Mutational analysis of a minibinder against an MBL fold metallo-hydrolase

The target is an MBL fold metallo-hydrolase from Halobacteria.

Target sequence: MPMKGDGTTEPRKIDDADDGVGWIAYPDEGMQRASHALATDAGTLLVDPVDADGVEELYADRGEVGGIAILLDRHVRDAEVFADRHDVPVYAPSWMNVDKKLDGSADPIEEFLADTDYDCIDLDVSVWDEAILTDGETLVVPEALGTVGYFCAGDEPIGVHPMLRLFPPRSLREYDTRRVRVGHGAGVAAETTMLIRDAVDNARRRLPKAYLGALRDLL

Starting binder sequence: ERRPLTERQKRKLREYLAERYGLSPDDPDIILHAGFFEALLAFGADLDAVFDMLQFEDEEAFDRRLQ

Predicted complex (target, then binder):
Amino acid sequence: MPMKGDGTTEPRKIDDADDGVGWIAYPDEGMQRASHALATDAGTLLVDPVDADGVEELYADRGEVGGIAILLDRHVRDAEVFADRHDVPVYAPSWMNVDKKLDGSADPIEEFLADTDYDCIDLDVSVWDEAILTDGETLVVPEALGTVGYFCAGDEPIGVHPMLRLFPPRSLREYDTRRVRVGHGAGVAAETTMLIRDAVDNARRRLPKAYLGALRDLL
Amino acid sequence: ERRPLTERQKRKLREYLAERYGLSPDDPDIILHAGFFEALLAFGADLDAVFDMLQFEDEEAFDRRLQ
């Protein structure tokens, strides 16, 4: 099975809740790339979107799309396809340089978010540029956390990205939200604070188990 | 597809990781990280997964960096 799918697929809706819906465009792919349509007072914000036939109908009843957001410097994904489809700008954090990967350019996400309850926060990790979004009820963490198997040590419901296990982003412990949406796999919406703290606090200690699990699963 | 790295490529991998972490290539944490990816490559892990974890777009980008 490929790590990134393409071609014919049957997209899967995930994380369907009052704050929005998510989807995995290629459910048979190894990376389980997840995207989200978030409800905001400035319109629906499509986060790190991956396109495939059938994706638009998964979020079409969630209101008019107001913008496309890129929250990780490696998650440009299909942003400009969606921006053209909906005739809206691509947004990214003002401190994140994604323009080299775009045909056009990104507007500062802070301008979109100014009329919403969402804050954009720099995760401040050394290995990549990553923004998280939160409105106090929903936390969006595009890469530092994930639920796909290779993020997770043993039975962890959510895990720290393998590249971050040695120096896990402890700031994630400070959020107390009802749910978390991630960029790889479905999110969690129960015991969210406890699960994130468990994953972060034990990321380094569980590294041998995570590596052995990844070797088993990826080989 | 097994892809064992040469000793030169292993050194280049450590240099790459050290740069991203702001550490020395000889730091024990860098050696641990590099060893994990070296094992995945040597034992035939899905190469697209390894390249993605290492933050490479594709095999060509990986090869160019370890050149």
């Amino acid at each position: 099975m490929p790590m990134k799918g393409d071609g014919t697929t049957e997209p899967r809706k995930i994380d369907d809740a009052d704050d929005g819906v998510g989807w995995i465009a290629y459910p048979d792919e190894g990376m389980q790339r997840a995207s989200h349509a978030l409800a905001t007072d400035a319109g629906t914000l499509l986060v790190d979107p991956v396109d495939a036939d059938g994706v638009e109908e998964l979020y079409a009843d969630r209101g008019e799309v107001g913008g496309i957001a890129i929250l990780l410097d490696r998650h440009v994904r299909d942003a400009e396809v969606f921006a053209d489809r909906h005739d809206v700008p691509v947004y990214a954090p003002s401190w994140m340089n994604v323009d080299k990967k775009l045909d056009g350019s990104a507007d500062p996400i802070e301008e979109f978010l100014a009329d919403t309850d969402y804050d954009c926060i720099d995760l401040d990790v050394s290995v990549w540029d990553e923004a998280i979004l939160t409105d106090g009820e929903t936390l969006v963490v595009p890469e530092a956390l994930g639920t796909v198997g290779y993020f997770c040590a043993g039975d962890e419901p959510i895990g720290v990205h393998p590249m971050l296990r040695l120096f896990p982003p402890r700031s994630l412990r400070e959020y107390d939200t009802r749910r978390v949406r991630v960029g790889h796999g479905a999110g969690v919406a129960a015991e969210t604070t406890m699960l994130i703290r468990d994953a972060v606090d034990n990321a380094r200690r569980r590294l041998p188990k995570a590596y052995l699990g990844a070797l088993r699963d990826l080989l | 597809e097994r892809r064992p790295l040469t000793e030169r490529q292993k050194r280049k991998l450590r240099e790459y990781l050290a740069e991203r972490y702001g550490l020395s290539p000889d730091d024990p944490d860098i050696i641990l990280h590099a060893g994990f990816f070296e094992a995945l490559l040597a034992f035939g892990a899905d190469l697209d997964a390894v390249f993605d974890m290492l933050q490479f777009e594709d095999e060509e980008a990986f090869d160019r960096r370890l050149q």

None of these binders has been made or assayed; all structures and effects on binding are predictions.

In step 1, M53R greatly weakens the predicted association with the target relative to the starting design. M53, in the binder's third helix, rests against target Y150 and P162, whereas the arginine variant cannot be placed reliably. This largely nonpolar site probably cannot accommodate a buried charge. The starting design remains the running best.

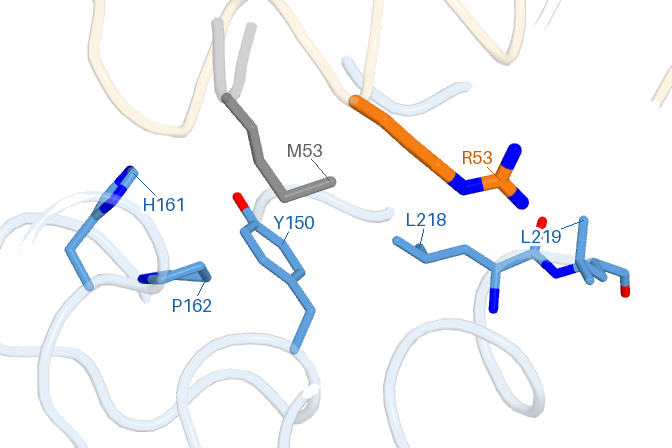
M53R overlaid on the earlier pose near target Y150, H161 and P162, with the old side chain gray, the new one orange and target residues blue. Here and below, any dashes link polar atoms that lie close in one sampled model; a bond that most other predictions lack is treated as absent in the text.

In step 2, predicted binding after L23G+A45L is sharply reduced. Both positions lie in binder loops, with L23 against target F167 and A45 against target L218 and L219. No dependable pose emerges for the variant. Glycine removes a hydrophobic contact and leucine may crowd its neighbours, but their effects are not separated here. Neither is kept.

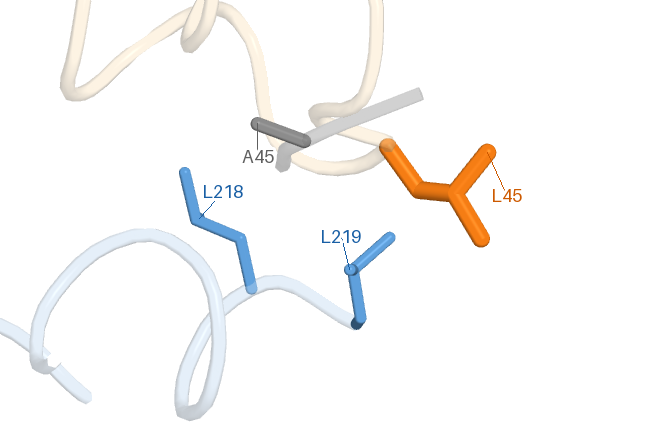
A45L beside target L218 and L219.

Given L32F+A49V, the step 3 variant is expected to surpass the running best in binding. In helix 2, F32 keeps the leucine's contact with target L207 and also reaches P208 and Y211. In helix 3, V49 stays against target M3 and exchanges L218 for M31. Binder F36 and L40 gain packing on target L215 and L218, respectively. Fuller hydrophobic coverage plausibly accounts for the gain, though neither mutation can be credited alone. Both are carried forward.

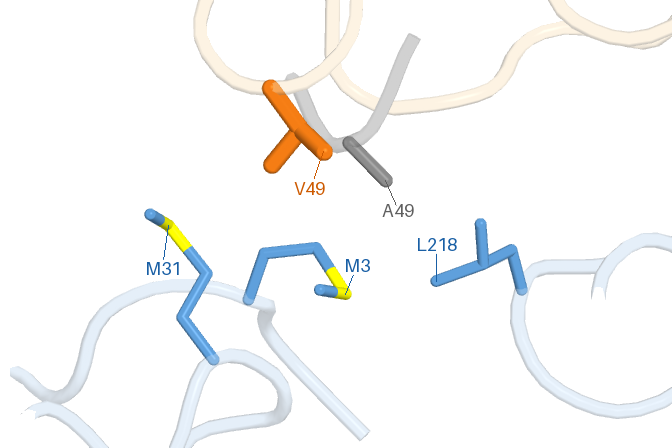
A49V among target M3, M31 and L218.

In step 4, D52Q weakens the modelled association relative to the running best. D52, in helix 3, forms a salt bridge and a backbone hydrogen bond with target R74, while lying near the like-charged target E143. Glutamine gives up both bonds and settles against target M31. The attraction to R74 appears to outweigh any repulsion from E143, and D52 is retained.

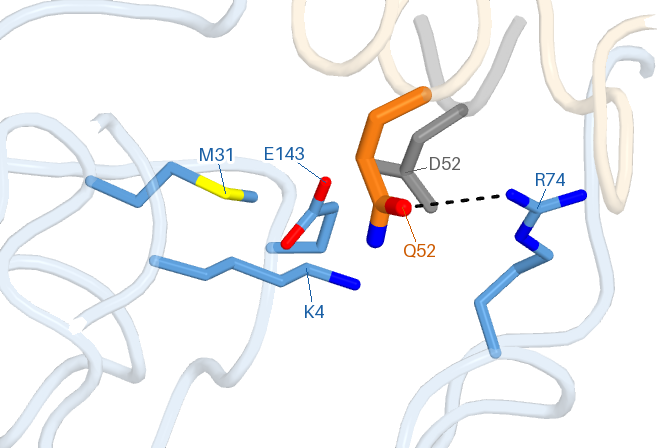
D52Q with target M31, R74 and E143.

In step 5, computed binding after F36K falls steeply. F36, in helix 2, lies against Y211, A214 and L215 on a target helix, and the lysine variant has no credible bound arrangement. A charged amine is probably a poor replacement for an aromatic ring on this hydrophobic surface. The mutation is discarded.

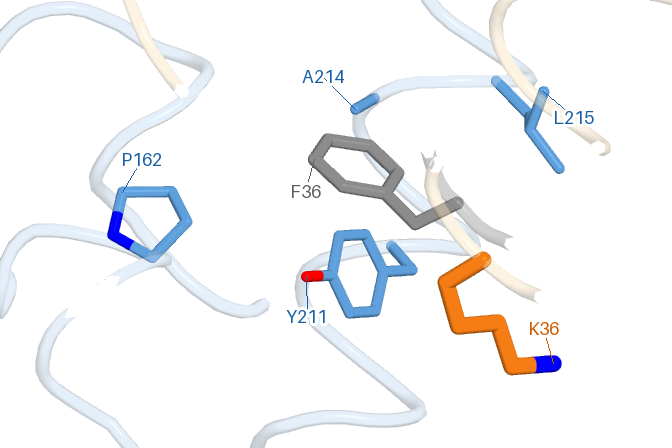
F36K with target Y211, A214 and L215.

Given F36L, the step 6 variant is expected to fall short of the running best in binding. Leucine keeps target Y211 and picks up L207 but loses A214 and L215, and binder F32 also loses its contact with Y211. Hydrophobicity alone seems insufficient at position 36, where the size and shape of the ring probably matter too. F36 stays.

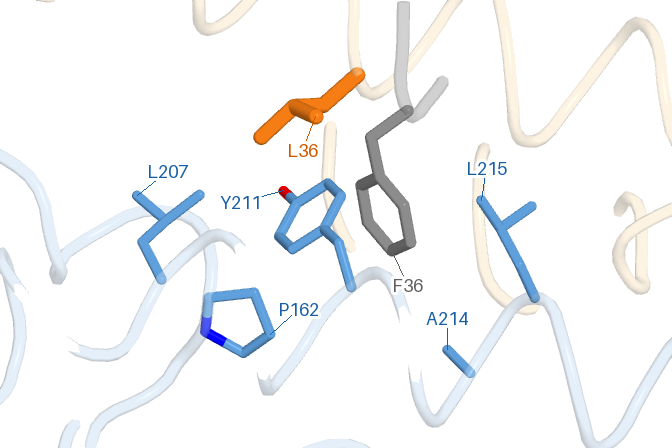
F36L with target L207, Y211, A214 and L215.

In step 7, H33I greatly strengthens the predicted association relative to the running best. The histidine, in helix 2, touches target M163 and L166 and hydrogen-bonds to Y211. Isoleucine keeps L166 and replaces the hydrogen bond with packing against Y211. The site likely prefers a nonpolar side chain, because the bond may not repay the cost of stripping water from histidine. I33 joins the running best.

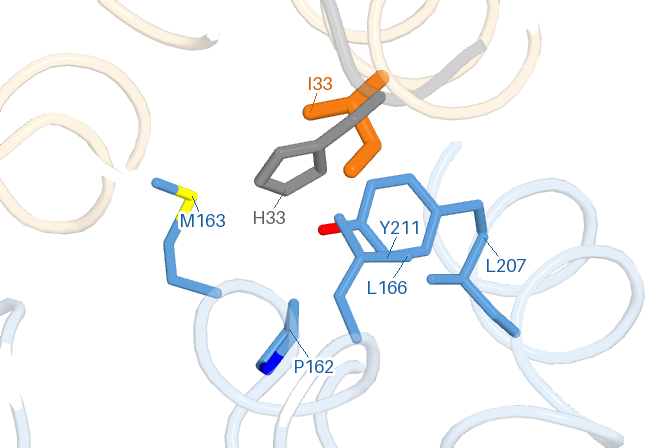
H33I with target M163, L166 and Y211.

In step 8, predicted binding after I33M is essentially unchanged. Methionine contacts target L166 and Y211 just as isoleucine does, and a new salt bridge from binder E57 to target K101 brings no evident net benefit. Position 33 appears to depend more on nonpolar character than on exact shape. The running best keeps I33.

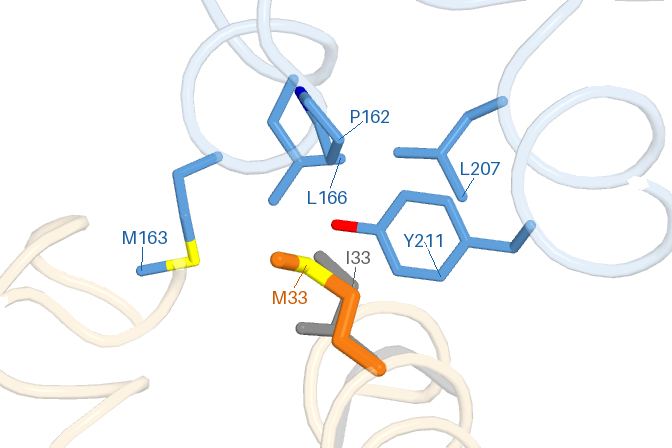
I33M with target L166 and Y211.

Given F36I+D52F, the step 9 variant is expected to bind far less well than the running best. I36 retains target Y211 but not A214 or L215. F52 loses the salt bridge to target R74, instead contacting M3, M31, Y150 and H184, and the binder shifts on the target. Both losses echo earlier unfavorable changes, so either could contribute. The pair is dropped.

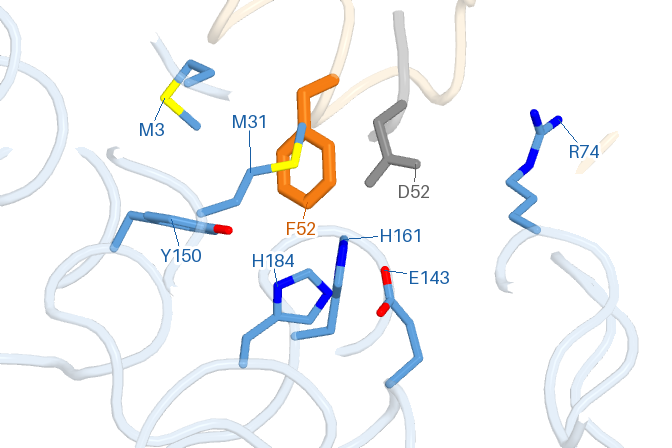
D52F with target M3, M31, R74, Y150 and H184.

In step 10, R20V+M53G severely weakens the computed association. R20, in helix 1, lies against target V127 and hydrogen-bonds to its backbone, while M53 covers target Y150, H161 and P162. The variant's position on the target is uncertain. Valine cannot make a side-chain hydrogen bond, and glycine removes packing and may destabilize helix 3, but the share of each is unknown. Neither is adopted.

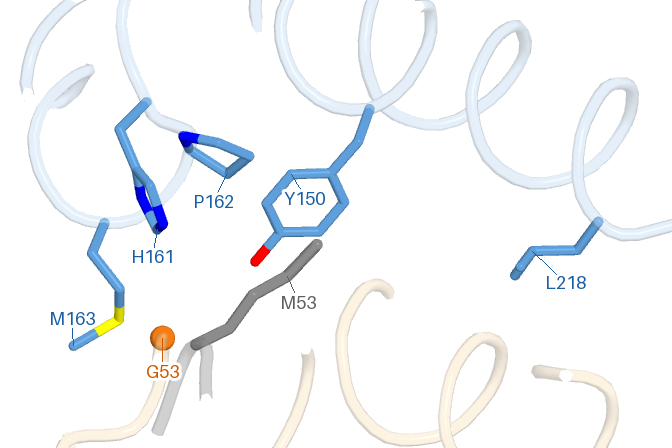
M53G with target Y150, H161 and P162.

In step 11, modelled binding after A45L alone is reduced. The loop alanine only grazes target L218 and L219. Leucine makes fuller contact with L219, but binder F32 loses target P208. Extra bulk in this loop may disturb the seating of helix 2, and A45 is retained.

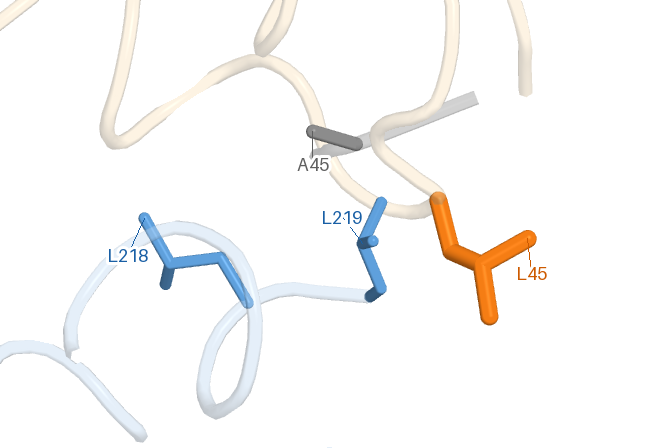
A45L next to target L218 and L219.

Given M53S+Q55E, the step 12 variant is expected to fall far short of the running best in binding. Q55, in the loop after helix 3, hydrogen-bonds to target R74 and lies against R74 and W128. Although glutamate could in principle pair with that arginine, no reliable complex is obtained. Loss of the M53 packing on target Y150, H161 and P162 is a plausible cause, but Q55E may contribute. Both are discarded.

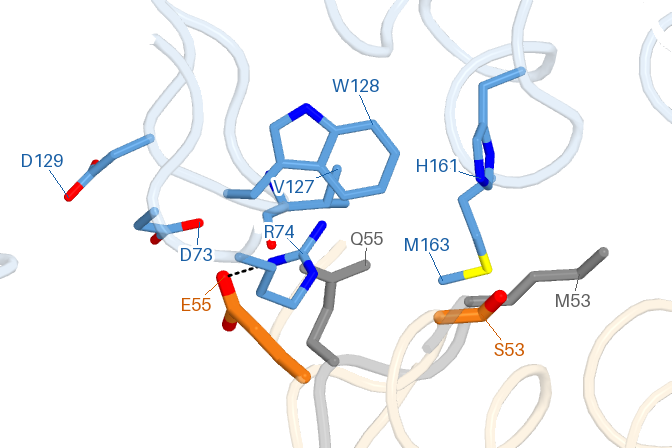
M53S+Q55E with target R74, W128, H161 and M163.

In step 13, V49E greatly weakens the predicted association relative to the running best. V49 sits among target M3, M31, Y150 and L218, whereas glutamate keeps only M3 and Y150. Placing a carboxylate in this hydrophobic cluster probably carries a large desolvation cost. V49 stays.

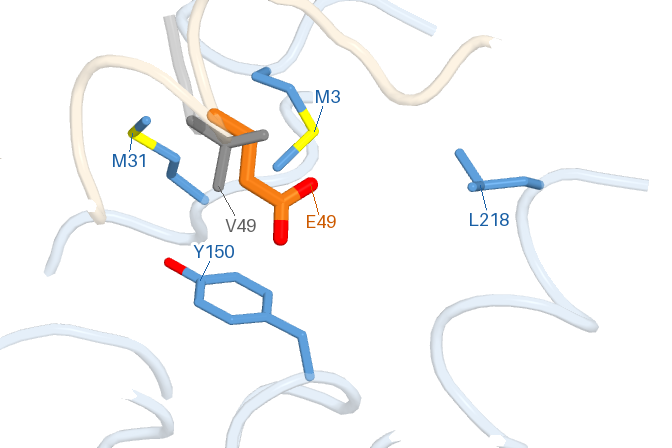
V49E among target M3, M31, Y150 and L218.

In step 14, predicted binding after F43N is greatly improved. Both side chains, late in helix 2, contact target L219. Elsewhere, binder A39 gains target L215, binder D48 gains target K4, and binder Q55 moves its hydrogen bond from target R74 to the V127 backbone. The local contact does not explain the gain, although a smaller residue may let the binder settle more favorably. N43 is carried forward.

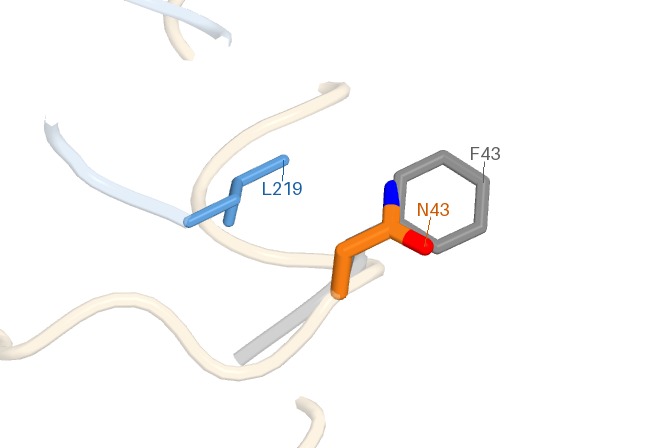
F43N beside target L219.

Given F36L+M53T, the step 15 variant is expected to bind much more weakly than the running best. L36 again loses target A214 and L215, and T53 keeps target P162 but loses H161 and M163. Binder F32 and I33 also lose contact with target Y211, and new contacts from helix 1 do not compensate. F36L was unfavorable alone in an earlier background, and the short threonine probably adds to the damage. The pair is rejected.

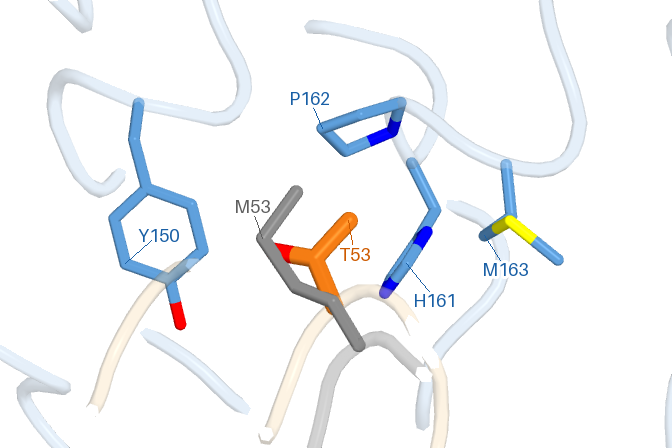
M53T with target H161, P162 and M163.

In step 16, R20L+Q55F does not appreciably alter the modelled association. L20 loses the hydrogen bond to the backbone of target V127 and only brushes S126 and V127. F55 also gives up a hydrogen bond to that backbone, but extends its packing from target R74 and W128 to V127 and M163. Added packing may offset the lost bonds, or both changes may matter little. The running best is unchanged.

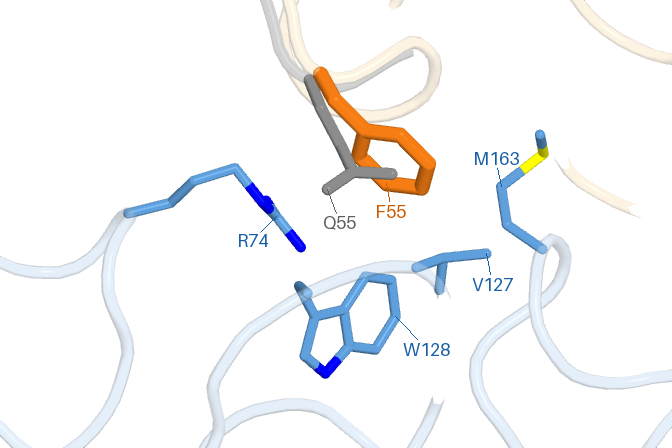
Q55F with target R74, V127, W128 and M163.

In step 17, computed binding after D46K is sharply reduced. D46, in the loop before helix 3, touches target M3 and hydrogen-bonds to its backbone. Lysine still touches M3 and forms hydrogen bonds with the backbones of target M1 and L218, so the contacts do not readily explain the loss. A positive charge near target K4, or the removal of an aspartate that stabilizes the start of helix 3, could be responsible. D46 is retained.

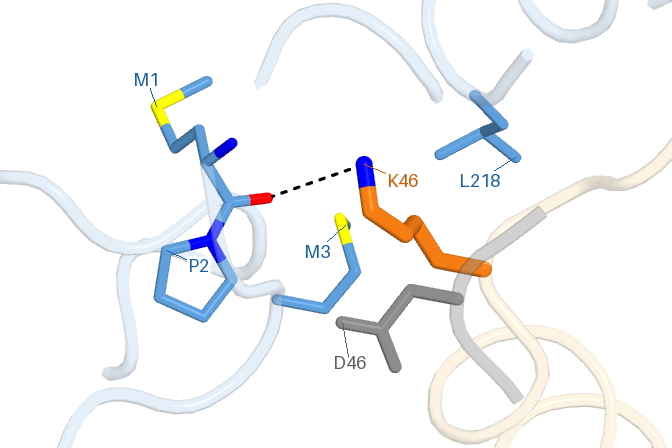
D46K with target M1, M3 and L218.

The best design overall is that of step 14, which carries L32F+H33I+F43N+A49V. It is predicted to bind far better than the starting design, and its interface is modelled with confidence.

Final binder sequence: ERRPLTERQKRKLREYLAERYGLSPDDPDIIFIAGFFEALLANGADLDVVFDMLQFEDEEAFDRRLQ

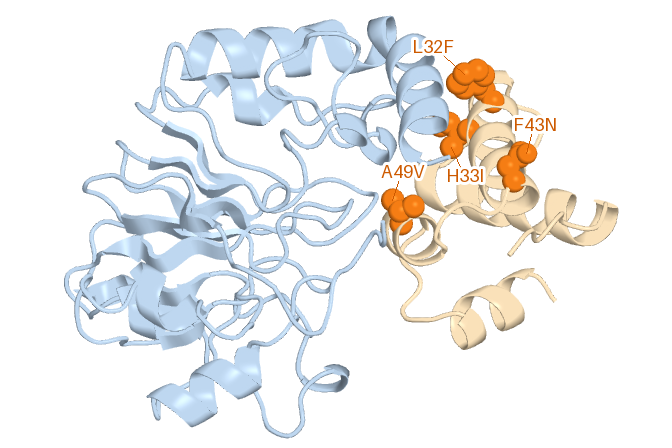
The final complex, with the target pale blue, the binder pale orange and the side chains of L32F+H33I+F43N+A49V as orange spheres.

The predictions favor a binder whose helix 2 presents a hydrophobic face to target L166 and the stretch from L207 to L219. Phenylalanine is the best residue tried at binder position 36, and isoleucine or methionine suits position 33 better than histidine. F32 and V49 are favored as a pair, with V49 seated among target M3, M31, Y150 and L218. The long, nonpolar M53 appears important against target H161, P162 and M163, since every variant lacking it fares far worse, although only M53R changes it alone. Binder Y21, F37 and L40 also make hydrophobic contacts but are not varied.

Around this core, the predictions favor aspartate at binder position 52, paired with target R74, aspartate at 46, alanine over leucine at 45 and asparagine over phenylalanine at 43. Binder positions 20 and 55 tolerate a joint hydrophobic replacement without gain. The changes to avoid are charged side chains at 36, 49 or 53, a smaller side chain at 36, loss of the acid at 52, lysine at 46 and added bulk at 45.